Researcher: The target is the regulator of chromosome segregation from Streptococcus pneumoniae serotype 2.

Target sequence: MSIEMTVSEIAEVLGLSRQAINNRVKELPEEDTDKNDKGVTVVTRSGLIKLEEIYKKTIFEDEPVSEDVKQRELMEILVDEKNAEILRLYEQLKAKDRQLSEKDEQMRIKDRQIAEKDKQLDQQQQLTLQAMKDQENLKLELDQAKEEVQSTKKGFFARLFGG

Starting minibinder: SPKKSLKEDFAALRAYLAELHDLIRRLRALLDSPSTSPDVRREERRLMREADDVNAKIQAVLAQ

Predicted structure:
């Protein structure tokens, strides 16, 4: 004989309102509920086992061997839930790995950009130093030309007034 | 399998499930954090490996 209970029956056993049980039953997967011959929603054996775990109370009893069957069914439900959680955590771990890989690639690109800018800065500094050297050399050439003109003027004036 | 062996299997499953629950809780807490420090990443991978190991033991008992 299959075990199925209405929301009203479950509420009576647990000492809770119909509304509270109905709200909880709506959260159950499709396989945990069914409709009886009168079209009334009933909670199947698997759903009842989940409700017993949620409320920590016995809702139904079976033959003497049924307690072992209940325990096995509960264990299988819990394992399925943990497997689903493990899968989600695997996806989170993989997403973090991808994020780190993307950050590593961005760091490589930035390192290359910094090295290129350092090279350009060094080239600009070398051009600046060369320009400063060129300017200094032009100043020396100008100073030498000024001295030559001064010397020529002095000799010219010495001859003119020396008389 | 004898009835006593089944009782031992249920006890083992309860212990493994409790261990797995704790590992998942700790792993979720680390993964929910945005931290990418090497120590945190190492611990995340370690906890995942332990969870896989415990889950494999659970599957082995259920397959009997």
């Amino acid at each position: 004989m299959s075990i199925e209970m209405t929301v009203s029956e479950i509420a009576e056993v647990l000492g809770l309102s119909r509304q509270a049980i109905n709200n909880r039953v709506k959260e159950l997967p499709e396989e945990d509920t069914d409709k009886n011959d009168k079209g009334v929603t009933v909670v199947t054996r698997s759903g009842l086992i989940k409700l017993e775990e949620i409320y920590k109370k016995t809702i139904f009893e079976d033959e003497p061997v049924s307690e072992d069957v209940k325990q096995r069914e509960l264990m299988e439900i819990l394992v399925d839930e943990k497997n689903a959680e493990i899968l989600r955590l695997y996806e989170q771990l993989k997403a973090k790995d991808r994020q780190l890989s993307e950050k590593d690639e961005q760091m490589r690109i930035k390192d290359r950009q910094i090295a290129e800018k350092d090279k350009q800065l060094d080239q600009q500094q070398q051009l600046t130093l060369q320009a400063m050297k060129d300017q200094e050399n032009l100043k020396l050439e100008l100073d030498q030309a000024k001295e030559e003109v001064q010397s020529t003027k002095k000799g010219f004036f010495a001859r003119l007034f020396g008389g | 399998s004898p009835k006593k062996s089944l009782k031992e299997d249920f006890a083992a499953l309860r212990a493994y499930l409790a261990e797995l629950h704790d590992l998942i809780r700790r792993l979720r807490a680390l993964l929910d954090s945005p931290s990418t420090s090497p120590d945190v990443r190492r611990e995340e991978r370690r906890l995942m490996r332990e969870a896989d190991d415990v889950n494999a033991k659970i599957q082995a008992v259920l397959a009997q």

Modeller: Every structure and outcome here is a computed prediction, with nothing measured in a lab.

Researcher: The binder's M48, on helix 2, rests against target L89 and Y90. Is M48L at least as good as the start?

Modeller: No, it is predicted to fall short, so the start remains the working design. The mutant has no reliable placement; branched leucine may fit this patch less well than flexible methionine.

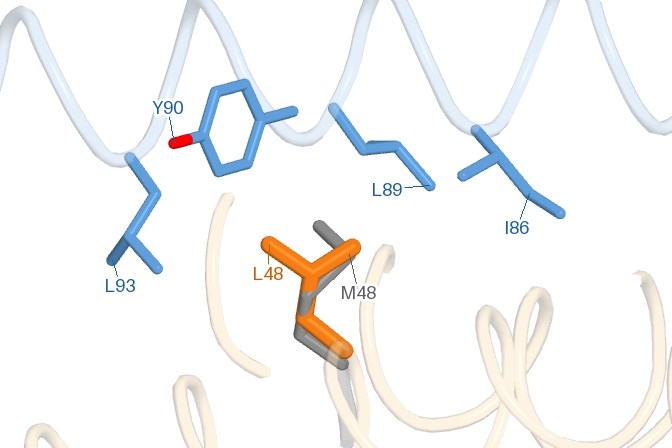
M48L with target I86, L89, Y90 and L93, showing the old side chain gray, the new orange and target residues blue. Here and below, any dashes link polar atoms that lie close in one sampled model; some don't hold up in repeat predictions, and the text doesn't count them.

Researcher: I24, on helix 1, contacts target K82, E85, I86 and L89. Would I24L leave binding unaffected?

Modeller: No, predicted binding rises, and this becomes the working design. Leucine touches the same residues, so its shape presumably suits them better.

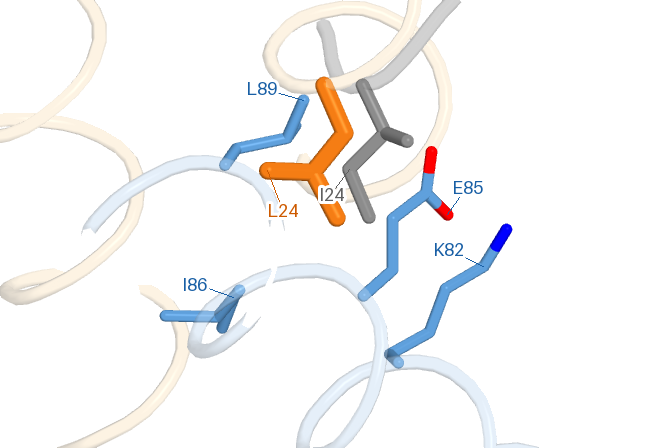
I24L with target K82, E85, I86 and L89.

Researcher: Is F10I+L17I+M48L stronger or weaker? On helix 1, F10 meets target D68, Q71 and R72, and L17 meets L78 and V79. M48 now also reaches target L93.

Modeller: Far weaker, by prediction. With no trustworthy pose, the blame is hard to divide, though M48L already hurts alone.

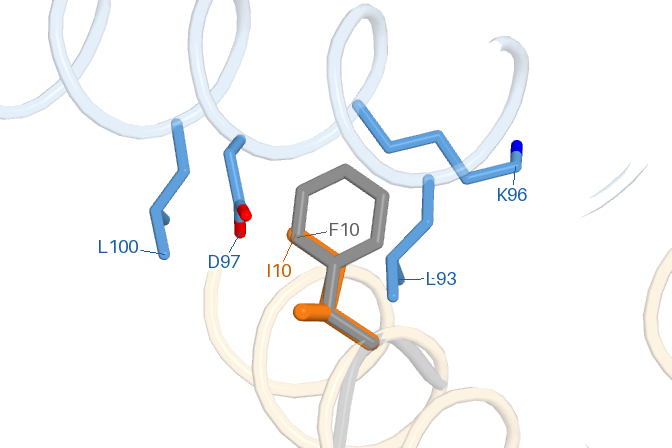
F10I with target L93, K96, D97 and L100, the old binder overlaid on the new pose.

Researcher: D9Q+S35D: good idea or bad? D9, on helix 1, has no steady partner, while loop residue S35 makes a backbone hydrogen bond with target K96.

Modeller: Good idea: computed affinity rises, and both swaps join the working design. Q9 grazes target R72, and D35 brushes K96. A negative charge near that lysine might help, but such faint contacts explain little.

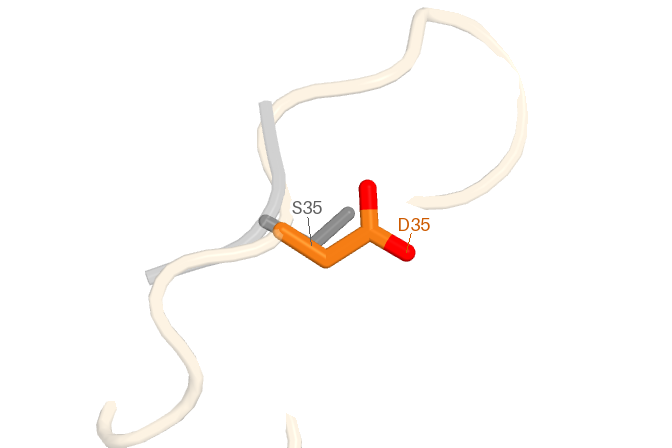
S35D, with no target residue close enough to draw.

Researcher: Does F10Q+D32Q hold up against that? F10 now also touches target M75, and D32, ending helix 1, hydrogen-bonds to target Q92.

Modeller: No, it is predicted to fall far short, without a dependable pose. Losing hydrophobic contact at position 10 is a plausible cause, but neither swap is isolated.

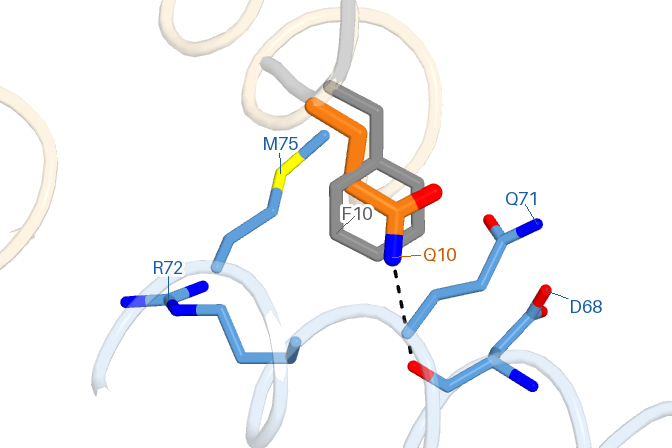
F10Q with target D68, Q71, R72 and M75.

Researcher: Would S33Y+R41E leave binding unchanged? Loop residue S33 skims target K96. R41, on helix 2, lies against target K96 and L100 and salt-bridges D97.

Modeller: No, predicted binding drops sharply, and the placement is uncertain. Glutamate would probably repel the D97 that arginine attracts, though the tyrosine may contribute.

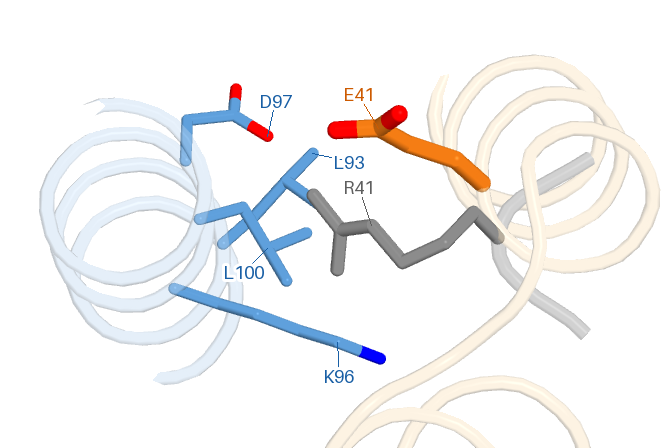
R41E with target L93, K96, D97 and L100.

Researcher: Is H21S+T36D+R49D a stronger or weaker candidate? H21, on helix 1, hydrogen-bonds to target K82, loop residue T36 touches target L100, and R49, on helix 2, has no steady contact.

Modeller: Neither; it looks equivalent in the predictions, so the working design stays. S21 keeps the bond, and D36 adds a salt bridge to target K103. Lost contacts with target Q92 may offset that.

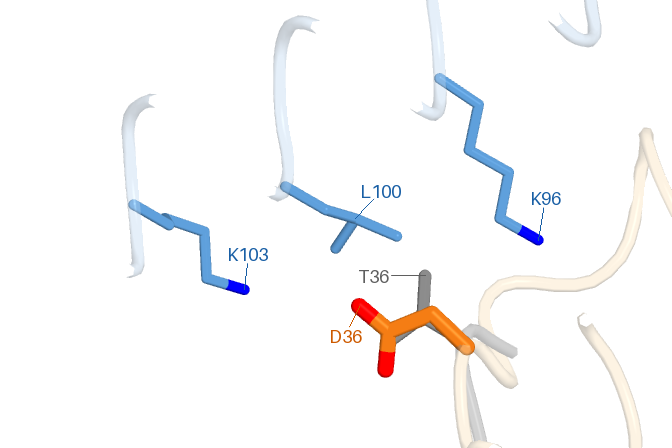
T36D with target K96, L100 and K103.

Researcher: Is K4M+F10I+I58A a good idea? K4, near the N-terminus, lacks a steady partner, F10 covers target D68, Q71, R72 and M75, and I58, on helix 2, touches target V79.

Modeller: Yes, modelled affinity rises, and all three swaps carry forward. M4 stays free, I10 loses only M75, and A58 retains V79. Binder L6 gains target V69 and R72, and binder K7 salt-bridges D68, though H21 leaves K82. Smaller side chains may let this end settle differently, but no single swap earns the credit.

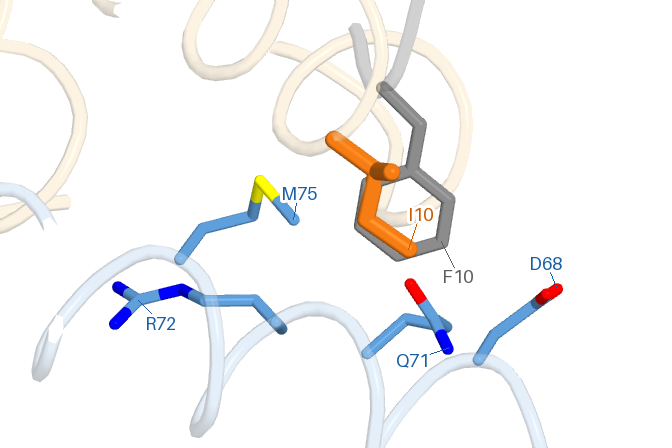
F10I with target D68, Q71, R72 and M75.

Researcher: Does L20Q+L24Y+R41E clear that bar? On helix 1, L20 touches target K82, and L24 sits among K82, E85, I86 and L89. R41 still pairs with target D97.

Modeller: No, predicted binding is weaker and the pose changes. Q20 meets target I86, Y24 meets V79, N83 and I86, and E41 lands near the like-charged D68. Central bulk, added polarity or charge reversal could each upset the fit.

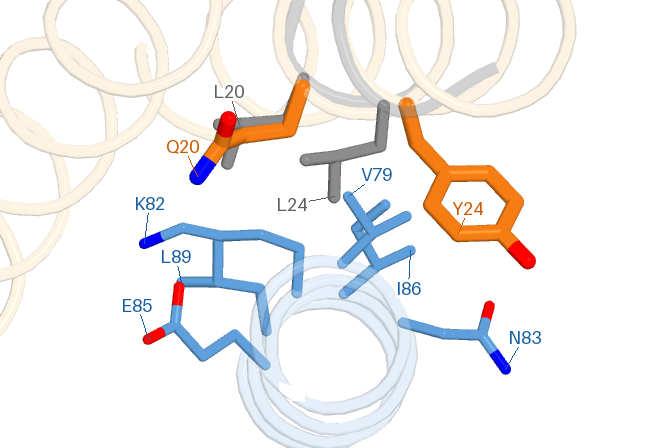
L24Y+L20Q with target V79, K82, N83, E85, I86 and L89, the old binder overlaid on the new pose.

Researcher: Is binding unaffected by L17I+E44I+N55S? L17 contacts target M75, L78 and V79. On helix 2, E44 salt-bridges target K96, while N55 hydrogen-bonds to target N83 and touches I86.

Modeller: No, it is expected to drop. The binder relocates, putting I17 on target L89, Y90 and L93, I44 on M75, and S55 by K82. Losing polar pairings may let the helices slip out of alignment.

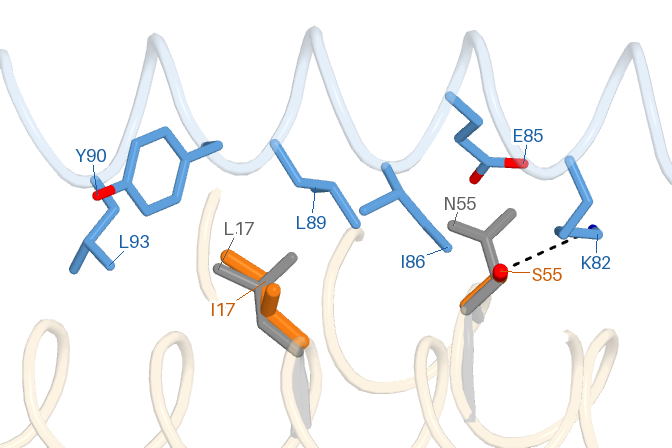
L17I+N55S with target K82, E85, I86, L89, Y90 and L93, the old binder overlaid on the new pose.

Researcher: Would K7Y+L17M+R41L be stronger or weaker? K7, on helix 1, pairs with target D68, L17 covers the patch around L78, and R41 pairs with D97.

Modeller: Neither; predicted binding is similar, and the swaps aren't kept. Y7 loses contact, M17 additionally reaches target K82, and L41 keeps only L100. Removing arginine's repulsion with target K96 may help offset the lost salt bridges.

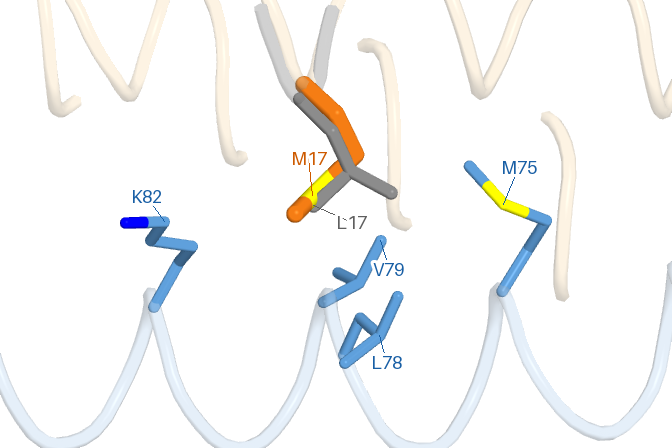
L17M with target M75, L78, V79 and K82.

Researcher: K7Y+M48V: good or bad? K7 has its D68 bridge, and M48 spans target L89, Y90 and L93.

Modeller: Neither, really. Computed binding holds steady, and the working design stands. Y7 disengages and V48 keeps only Y90, but binder R45 picks up L93, perhaps compensating. Branching alone therefore cannot explain leucine's result at 48.

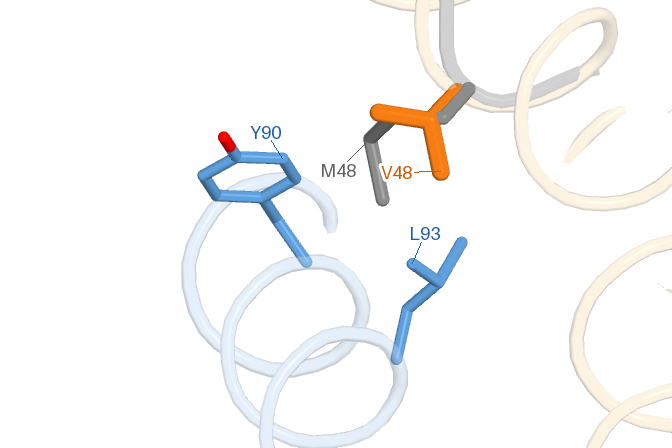
M48V with target Y90 and L93, the old binder overlaid on the new pose.

Researcher: L6, early in helix 1, nestles against target D68, V69 and R72. Does L6R at least match the working design?

Modeller: No, it falls short in the predictions. In a different pose, R6 touches target L100 near the positive K103. Arginine probably suits the original site poorly, beside hydrophobic V69 and positive R72.

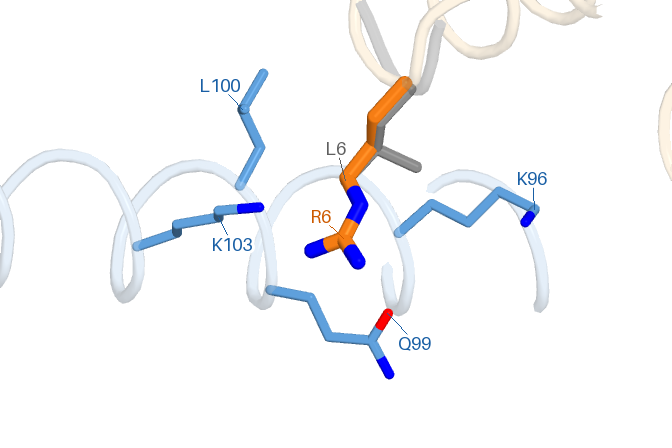
L6R with target K96, Q99, L100 and K103, the old binder overlaid on the new pose.

Researcher: Would L17I+R45Y leave binding as it is? L17 sits on target M75, L78 and V79, and R45, on helix 2, salt-bridges target D97.

Modeller: Yes, predicted binding is essentially unaffected, and neither swap is kept. I17 holds the same patch. Y45 hydrogen-bonds to D97 and leans on target L93, plausibly making up for the bridge.

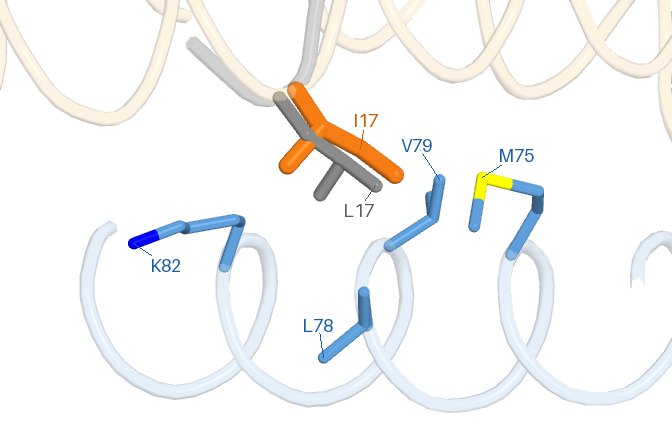
L17I with target M75, L78, V79 and K82.

Researcher: Is L17I+N55S stronger or weaker? L17 has that same patch, and N55 contacts target N83 and I86.

Modeller: Neither; it is modelled as equivalent, so nothing carries forward. I17 keeps its partners, and S55 retains the N83 bond while losing I86. That points to E44I, perhaps through its lost K96 bridge, as the liability in L17I+E44I+N55S.

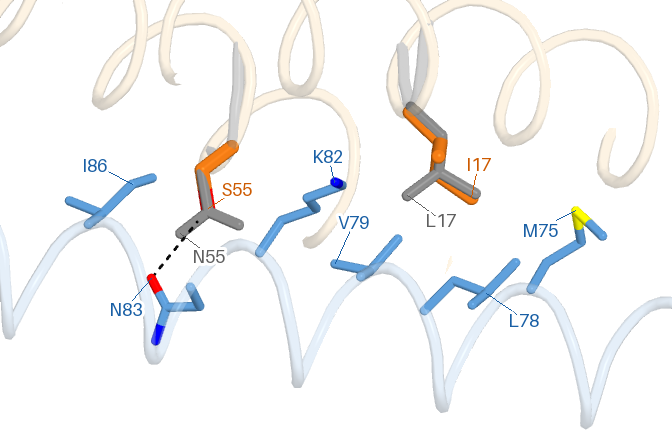
L17I+N55S with target M75, L78, V79, K82, N83 and I86, the old binder overlaid on the new pose.

Researcher: T36F+N55F: good idea or bad? T36 touches target L100 from the loop, and N55 bonds to target N83.

Modeller: Mildly bad; predicted binding slips slightly. The binder repositions, with F36 on target D68, V69 and R72, and F55 on E85, I86 and L89. Phenylalanine cannot make the N83 bond, and either ring may favor another patch.

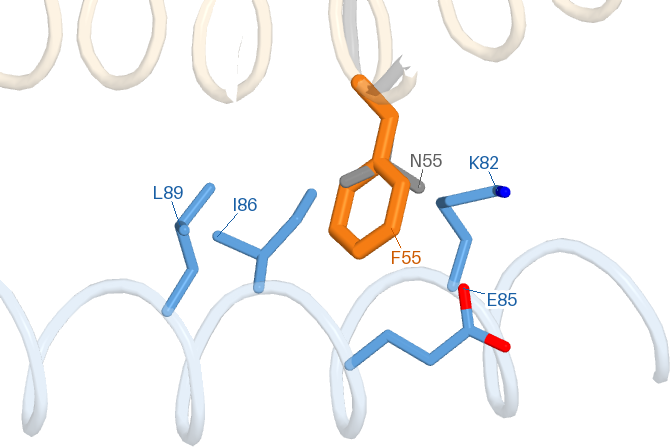
N55F with target K82, E85, I86 and L89, the old binder overlaid on the new pose.

Researcher: Which design ranks best overall?

Modeller: The one carrying K4M+D9Q+F10I+I24L+S35D+I58A. It is predicted to bind far better than the start, with moderate confidence in its interface.

Its sequence: SPKMSLKEQIAALRAYLAELHDLLRRLRALLDSPDTSPDVRREERRLMREADDVNAKAQAVLAQ

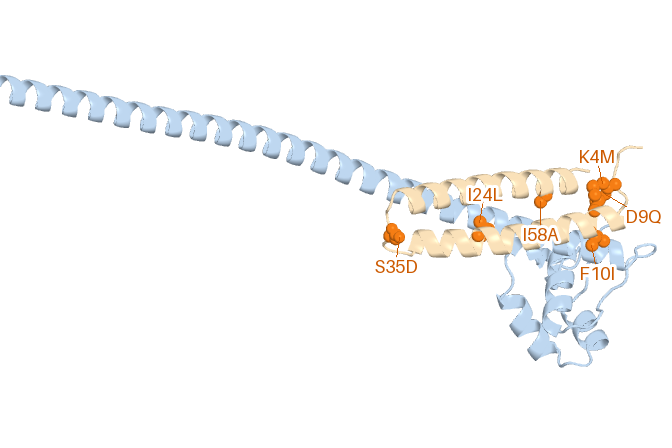
The final complex, with the target pale blue, the binder pale orange and side chains that differ from the start as orange spheres.

Researcher: What does this target want from a binder?

Modeller: The predictions favor a hydrophobic stripe along the target helix from V69 to L93, supplied mainly by binder positions 6, 10, 13, 17, 24, 27, 31 and 48. Leucine is preferred over arginine at 6 and isoleucine at 24. Within combined swaps, 17 accepts isoleucine or methionine, 48 accepts valine, and alanine suffices at 58.

They also favor polar partners beside that stripe: glutamate at 44 for target K96, asparagine or serine at 55 for N83, and arginine or tyrosine at 45 for D97. They argue against L6R, M48L and E44I. F10Q, R41E, L24Y and N55F deserve caution too, though each appears only alongside other swaps that may share the blame.